# Side-chain recognition between a nanobody and LBJ_3002

The target is LBJ_3002, a nucleoid-associated protein from Leptospira borgpetersenii serovar Hardjo-bovis. The site combines the edge and face of a β-sheet with a neighbouring helix.

Target sequence: MLDKIKNLSELLSNMGALREKMEDVKKRIASIRVVGDAGAGMVTVTATGEGQIINVFINKQLFDSDDNKMLEDLVMAATNDALKKAKEATAYEFQAASGGLDFSEISKMFGGNFG

The binder is a nanobody (VHH), which starts as: QLQLVESGGGLVQAGGSLRLSCTASGFGSVMGWFRQGPGKEREFVASIARVIGQTYYADSVKGRFTISRDNAKNTLYLQMNSLKSEDTAVYYCAANDGYYINIEVFYDYWGKGTRVTVSS

Backbone model:
């Protein structure tokens, strides 16, 4: 009786700790900021870890050039660069969070069966 | 190898102001400040992207802290106003060449830190 109560209490505590870790990862991902760059700073794009574009900067010289195709190409390049960096940063955060998890402890919580 | 040296830390009363300096030996695409309070993980404070001049701030310091750079002196500054006890930390100057704004692990160059203590 007492051992079953201790095991249940320990399981609930471990699930709470896992939830907190995942909430921390979500917060860190939401706070991630990266800048994609094209044309040596002529266009920059700021993206979040969730993949949202939150700022686009276009140098006035580029805008004044009246070259719509070059402007479109540089915006596309800077946006893709920002999204790539956001993916890399987000992947690192997930990898770092999963590396902190003890699969042995998780396995005990679920009876050692994942398959 | 980019070298970063912080200075200007000290003891200050809540509500007070302090300016940190970071002398750099070269250029990073992004330069910034991180801080580590007692028993806490190091966290982002502020950064500035060199080419575009855009600044970024953690929500906890926005409106109170101002990051700036003096290109002639090769120096990064952090003006800290309306200081609170939770601002007590070791403050680190850092830099990266990848245009990463606020993600610690992507910063390649780090100073040794300067201590700021805010007393109530």
């Amino acid at each position: 009786m007492l051992d079953k109560i201790k095991n249940l209490s320990e399981l609930l505590s471990n699930m709470g700790a896992l939830r907190e870790k995942m909430e921390d990862v979500k917060k860190r991902i939401a706070s991630i900021r990266v800048v994609g760059d094209a044309g040596a700073g002529m266009v920059t794009v700021t993206a979040t870890g969730e993949g949202q574009i939150i700022n686009v900067f276009i140098n006035k010289q580029l805008f004044d050039s009246d070259d719509n195709k070059m402007l479109e190409d540089l915006v596309m390049a800077a946006t893709n660069d920002a999204l790539k960096k956001a993916k890399e940063a987000t992947a690192y955060e997930f990898q770092a969070a999963s590396g902190g998890l003890d699969f042995s402890e998780i396995s005990k919580m679920f009876g050692g069966n994942f398959g | 190898q980019l070298q970063l040296v912080e200075s200007g830390g000290g003891l200050v009363q809540a509500g007070g102001s302090l300016r940190l300096s970071c002398t750099a030996s070269g250029f990073g695409s992004v330069m910034g400040w991180f801080r580590q309070g007692p028993g806490k993980e190091r966290e982002f404070v502020a950064s500035i992207a060199r080419v575009i001049g855009q600044t970024y701030y953690a929500d906890s310091v926005k409106g109170r802290f101002t990051i700036s750079r003096d290109n002639a002196k090769n120096t990064l500054y952090l003006q800290m106003n309306s200081l609170k006890s939770e601002d007590t930390a070791v403050y680190y100057c850092a830099a990266n060449d990848g245009y990463y704004i606020n993600i610690e692990v992507f910063y390649d160059y780090w100073g040794k830190g300067t201590r700021v203590t805010v007393s109530s």

Residues are numbered sequentially along each chain, not by an antibody scheme. All structures and binding outcomes here are computed, and none has been checked by experiment.

At the start, binder Y99 and I101 pair backbone to backbone with target V35 and R33. Binder Y100, I103, V105 and F106 meet the target helix between K85 and Y92, while binder I52 rests on target T44 and F57. Each design is made from, and compared with, the best so far, called the reference.

## Along the strand and helix

The first design combines A49L and I103V, and all told it is predicted to bind the target more strongly. Binder A49 has no stable partner, whereas leucine reaches target V35. At binder position 103, the shorter valine keeps target I32 and gives up A89. The new hydrophobic contact is a plausible source of the gain, although neither swap is tested alone. Both pass into the reference.

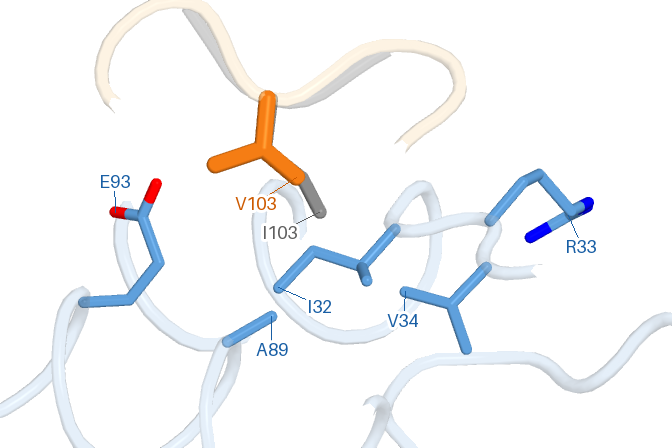
The I103V swap, with the old side chain gray, the new one orange and target residues, including I32 and A89, blue. Here and below, any dashes link polar atoms that lie close in one sampled model; a bond that most other predictions lack is treated as absent in the text.

With I101Y and N102F introduced, predicted affinity falls steeply. In the reference, binder I101 lies along target R33 to V35, and binder N102 hydrogen-bonds to the backbone of target S31 and R33. The variant cannot be placed reliably on the target. Phenylalanine cannot make the amide's bonds and tyrosine may crowd the strand, so either could be responsible.

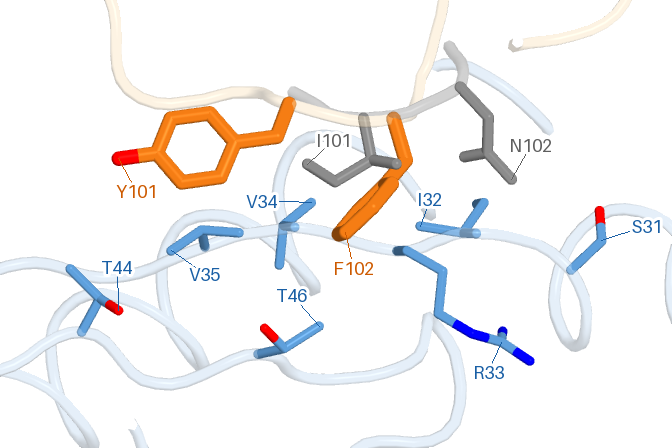
N102F and I101Y beside target S31 through V35, with T44 and T46.

With L49W and G98Q, the modelled complex seems far more loosely bound. The swaps replace the leucine that touches target V35 and a glycine whose backbone bonds to target K85. Both add bulk, which may be hard to accommodate, but no dependable binding geometry emerges to show the cause.

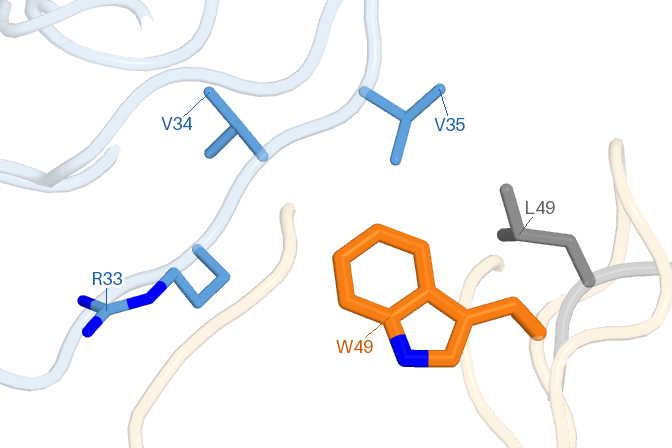
L49W near target R33, V34 and V35.

Pairing Y56L with V105F gives about equal predicted affinity, and the reference stands. Binder Y56 contacts and hydrogen-bonds to target T46, while leucine leans on target R33 instead. At binder position 105, phenylalanine meets target Y92 as valine does. Either both positions are tolerant or the effects cancel.

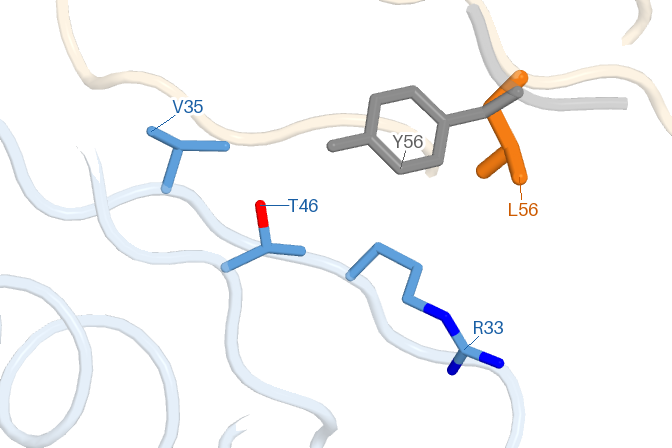
Y56L with target R33, V35 and T46.

## The sheet face and the long binder loop

The I52N design is expected to bind more strongly. Isoleucine in the reference rests against target F57, and asparagine keeps that contact while adding a hydrogen bond to target T44. Binder V51 also settles against target G41. A polar side chain appears to suit this spot, where a threonine hydroxyl lies beside an aromatic ring. I52N is carried forward.

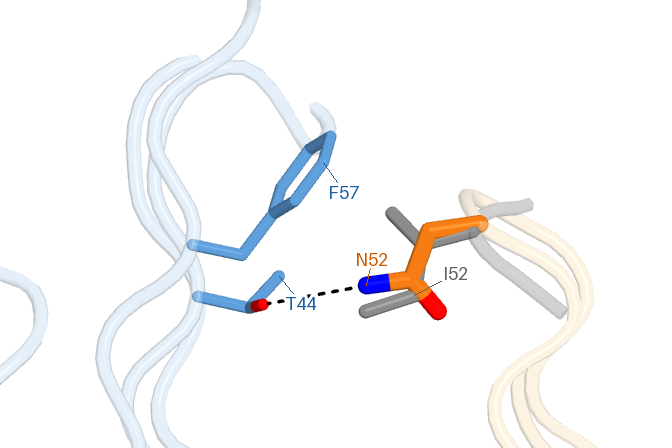
I52N next to target T44 and F57.

Once V105G is introduced, computed affinity rises. Valine lies against target Y92, which glycine only grazes, but the neighbours gain: binder V103 now reaches target Y92 and E93, and binder Y100 reaches target A89. Removing the side chain may give the loop the room or flexibility to settle closer to the helix. V105G joins the reference.

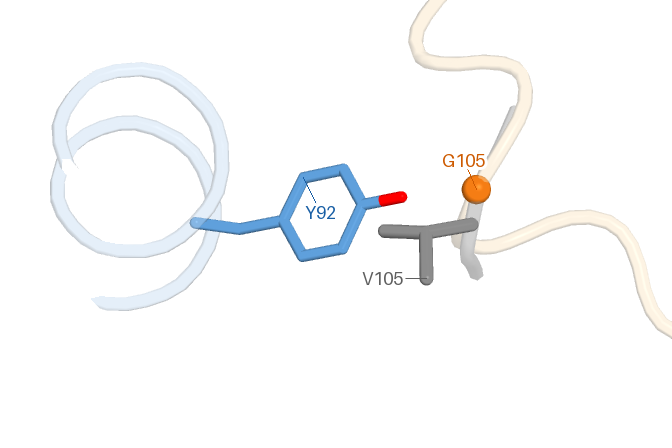
V105G beside target Y92.

With Y100N, the predicted complex seems more loosely bound. The tyrosine fits against target V34, K85 and A89 and hydrogen-bonds to E88, whereas asparagine only skims the surface. The contacts of binder G98 with target K85 and binder V103 with target E93 also lapse, and a new bond from binder Y99 to target D37 does not compensate. The ring probably serves to bridge strand and helix.

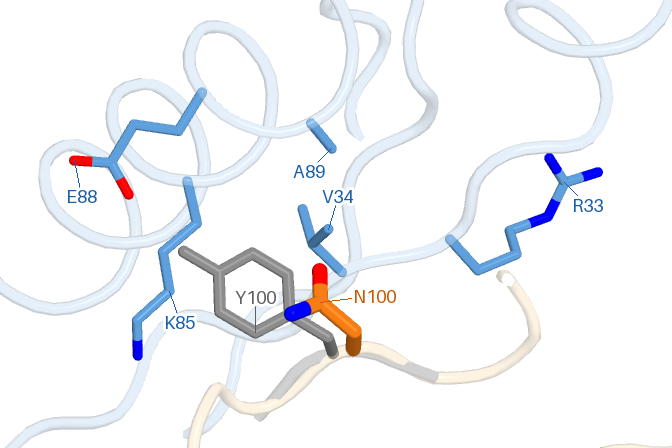
Y100N among target R33, V34, K85, E88 and A89.

For N52R, the prediction is near parity, so asparagine stays. Arginine preserves both the hydrogen bond to target T44 and the contact with F57, although binder V51 leaves target G41. That such different side chains fare alike suggests that bonding to the threonine matters more than length or charge.

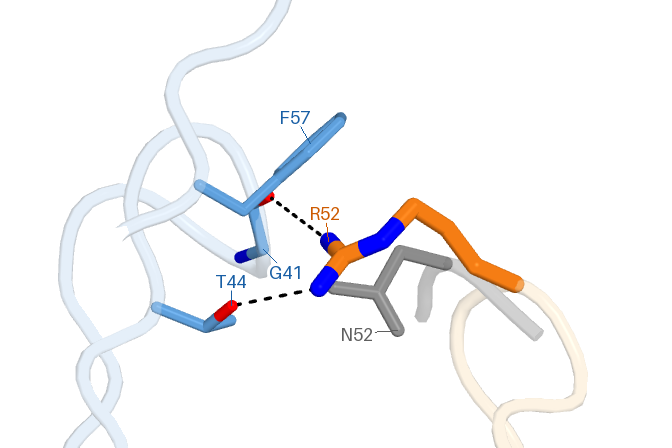
N52R with target G41, T44 and F57.

The design carrying N52S and N102Y is predicted to bind much more weakly. It has no trustworthy placement from which to read new contacts. Serine may be too short to reach target T44, and tyrosine is unlikely to reproduce the bonds of binder N102 to the target backbone. This echoes the design containing N102F, though in each case a second swap obscures the cause.

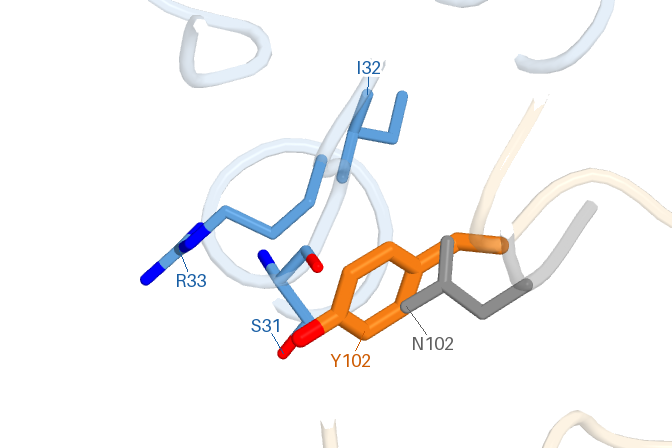
N102Y alongside target S31, I32 and R33.

With Y99R and V103Y in place, expected affinity drops sharply. Locally the contacts look favorable. Binder R99 keeps the backbone pairing with target V35 and adds a salt bridge to D37, while binder Y103 keeps valine's partners and adds a hydrogen bond to target E93. Elsewhere, however, binder N52 loses target T44 and F57, and binder Y56 loses its bond to target T46. The new side chains may shift the nanobody away from the sheet face.

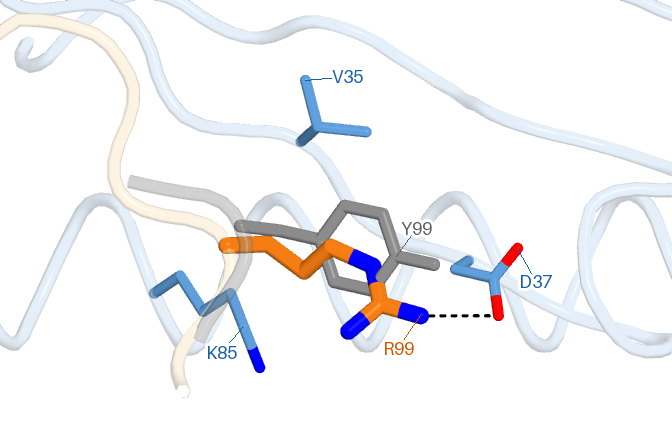
Y99R with target V35, D37 and K85.

With Y56N, the modelled complex seems about as tightly bound, and the reference is retained. Asparagine has no lasting contact in place of tyrosine's hold on target T46, and binder I101 slips off target V34. Binder Q54 takes over the hydrogen bond to target T46, which may explain the tolerance.

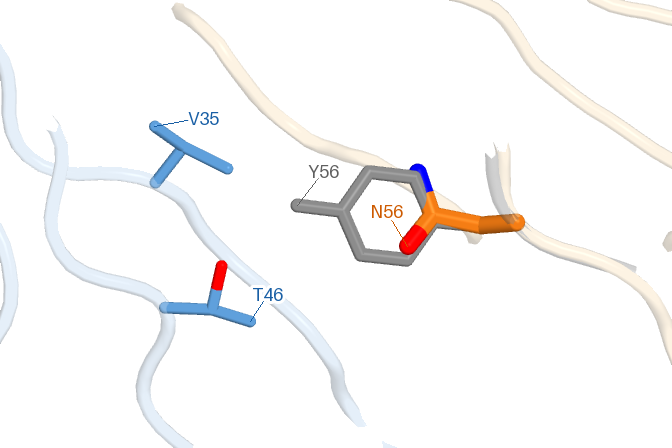
Y56N near target V35 and T46.

L49Y brings a large loss in predicted affinity. Leucine touches only target V35, whereas tyrosine also reaches T44 and hydrogen-bonds to D37. Meanwhile, the bonds from binder Y56 to target T46 and binder G98 to target K85 disappear, and binder V103 leaves target E93. A large ring here seems to displace other parts of the interface, which would also fit the design containing L49W.

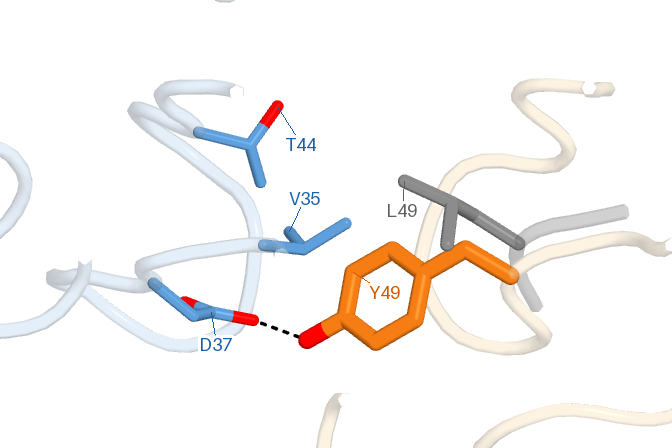
L49Y beside target V35, D37 and T44.

## Around target Y92 and F57

The F106H design is computed to bind far more weakly. Phenylalanine lies against target E88, A89 and Y92, and histidine keeps only A89 and Y92. Binder V103 also parts from target Y92 and E93, and binder G98 loses its bond to target K85. The smaller, more polar ring is probably a poorer anchor on this helix.

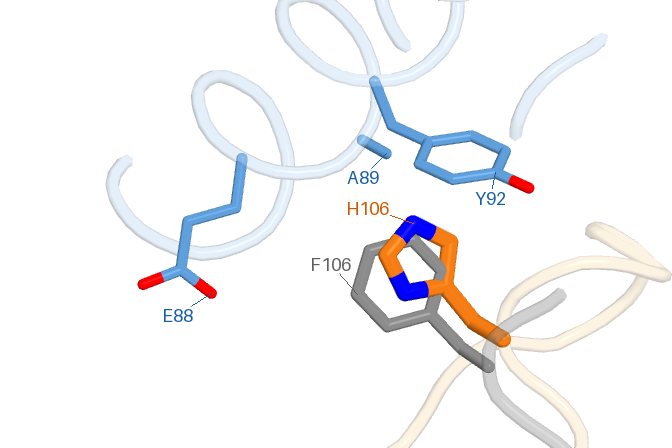
F106H with target E88, A89 and Y92.

When N52F and Y99F are introduced together, predicted affinity falls by a wide margin. Binder F99 retains the tyrosine's backbone pairing and its packing against target V35 and D37. Binder F52 touches target F57 and N59 but cannot hydrogen-bond to T44. That missing bond fits the earlier results at position 52, although a cost from removing the tyrosine hydroxyl cannot be excluded.

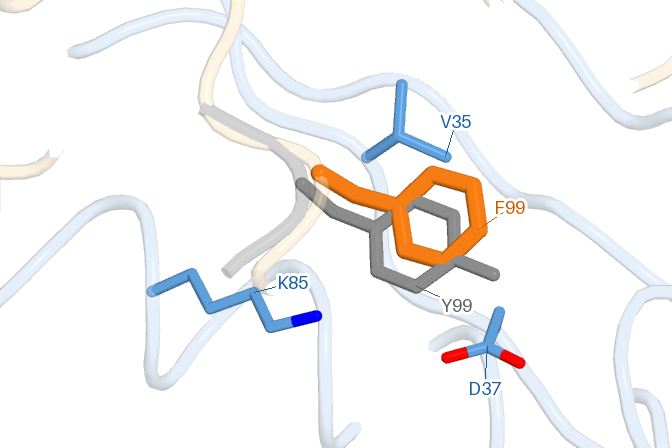
Y99F near target V35, D37 and K85.

With Q54I, the computed complex seems about as tight as the reference, which is kept. Glutamine only brushes target T44, N55 and F57, while isoleucine makes firmer contact with F57. Extra hydrophobic packing from this position apparently adds little.

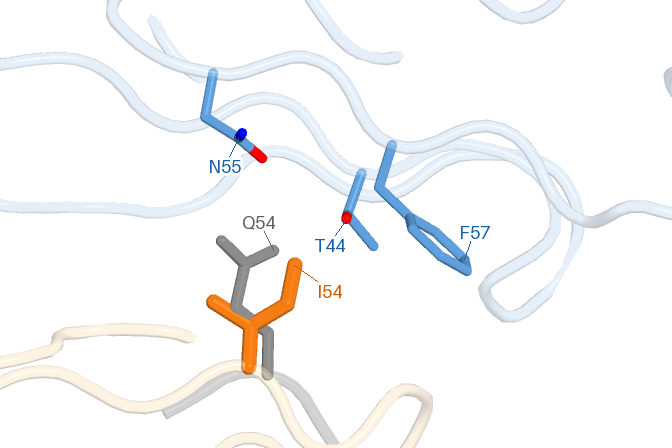
Q54I next to target T44, N55 and F57.

Combining N102Q and F106E gives a large predicted loss of affinity. Glutamine, one methylene longer than asparagine, still touches target R33 but no longer bonds to the backbone of S31 and R33. Glutamate gives up phenylalanine's packing on the helix and puts a negative charge near target E93, where repulsion is likely. Binder G98 and Y100 also lose their hold on target K85, and Y100 its bond to target E88. Either swap could account for much of the loss.

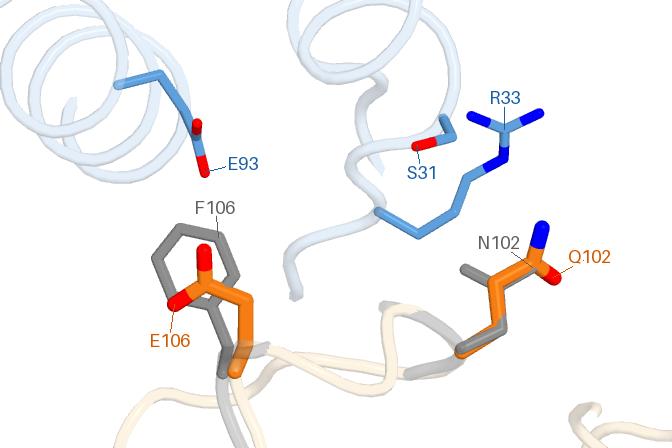
N102Q and F106E with target S31, R33 and E93, the old binder superimposed on the new pose.

## The interface as a whole

The best design carries A49L, I52N, I103V and V105G. It is predicted to bind far more strongly than the start, with moderate confidence in the modelled interface.

Its sequence is: QLQLVESGGGLVQAGGSLRLSCTASGFGSVMGWFRQGPGKEREFVASILRVNGQTYYADSVKGRFTISRDNAKNTLYLQMNSLKSEDTAVYYCAANDGYYINVEGFYDYWGKGTRVTVSS

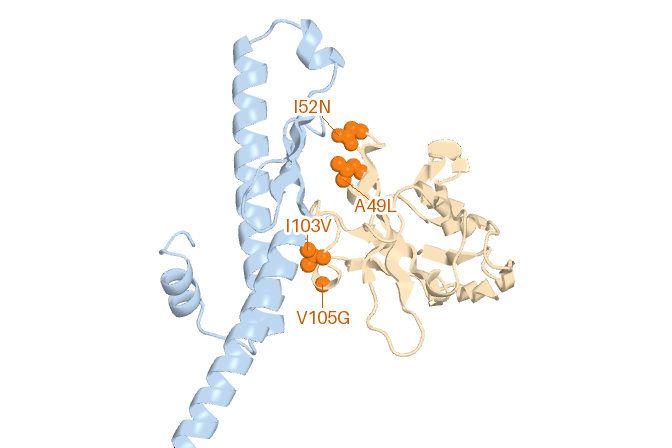
The whole final complex, with the target pale blue, the binder pale orange and side chains that differ from the start as orange spheres.

The predictions favor a binder loop that pairs with the target strand at R33 and V35 through the backbone of positions 101 and 99, with asparagine at 102 bonding to the adjacent target backbone. Against the helix, they favor tyrosine at binder position 100 and phenylalanine at 106, each supported by a single swap. Glycine at 105 appears to let a compact valine at 103 reach target Y92 and E93, and the best design keeps glycine at 98, bonded to target K85.

On the sheet face, the predictions favor a medium aliphatic residue at binder position 49 and a side chain at 52 that can hydrogen-bond to target T44 while touching F57. Binder positions 54 and 56 tolerate the swaps tried. The predictions argue against large rings at 49 and polar replacements at 100 or 106, and, on the weaker evidence of paired swaps, against replacing N102 or placing aromatics at 52, 101 or 103. Added local contacts are best avoided when they cost the binder its hold on the sheet or helix elsewhere.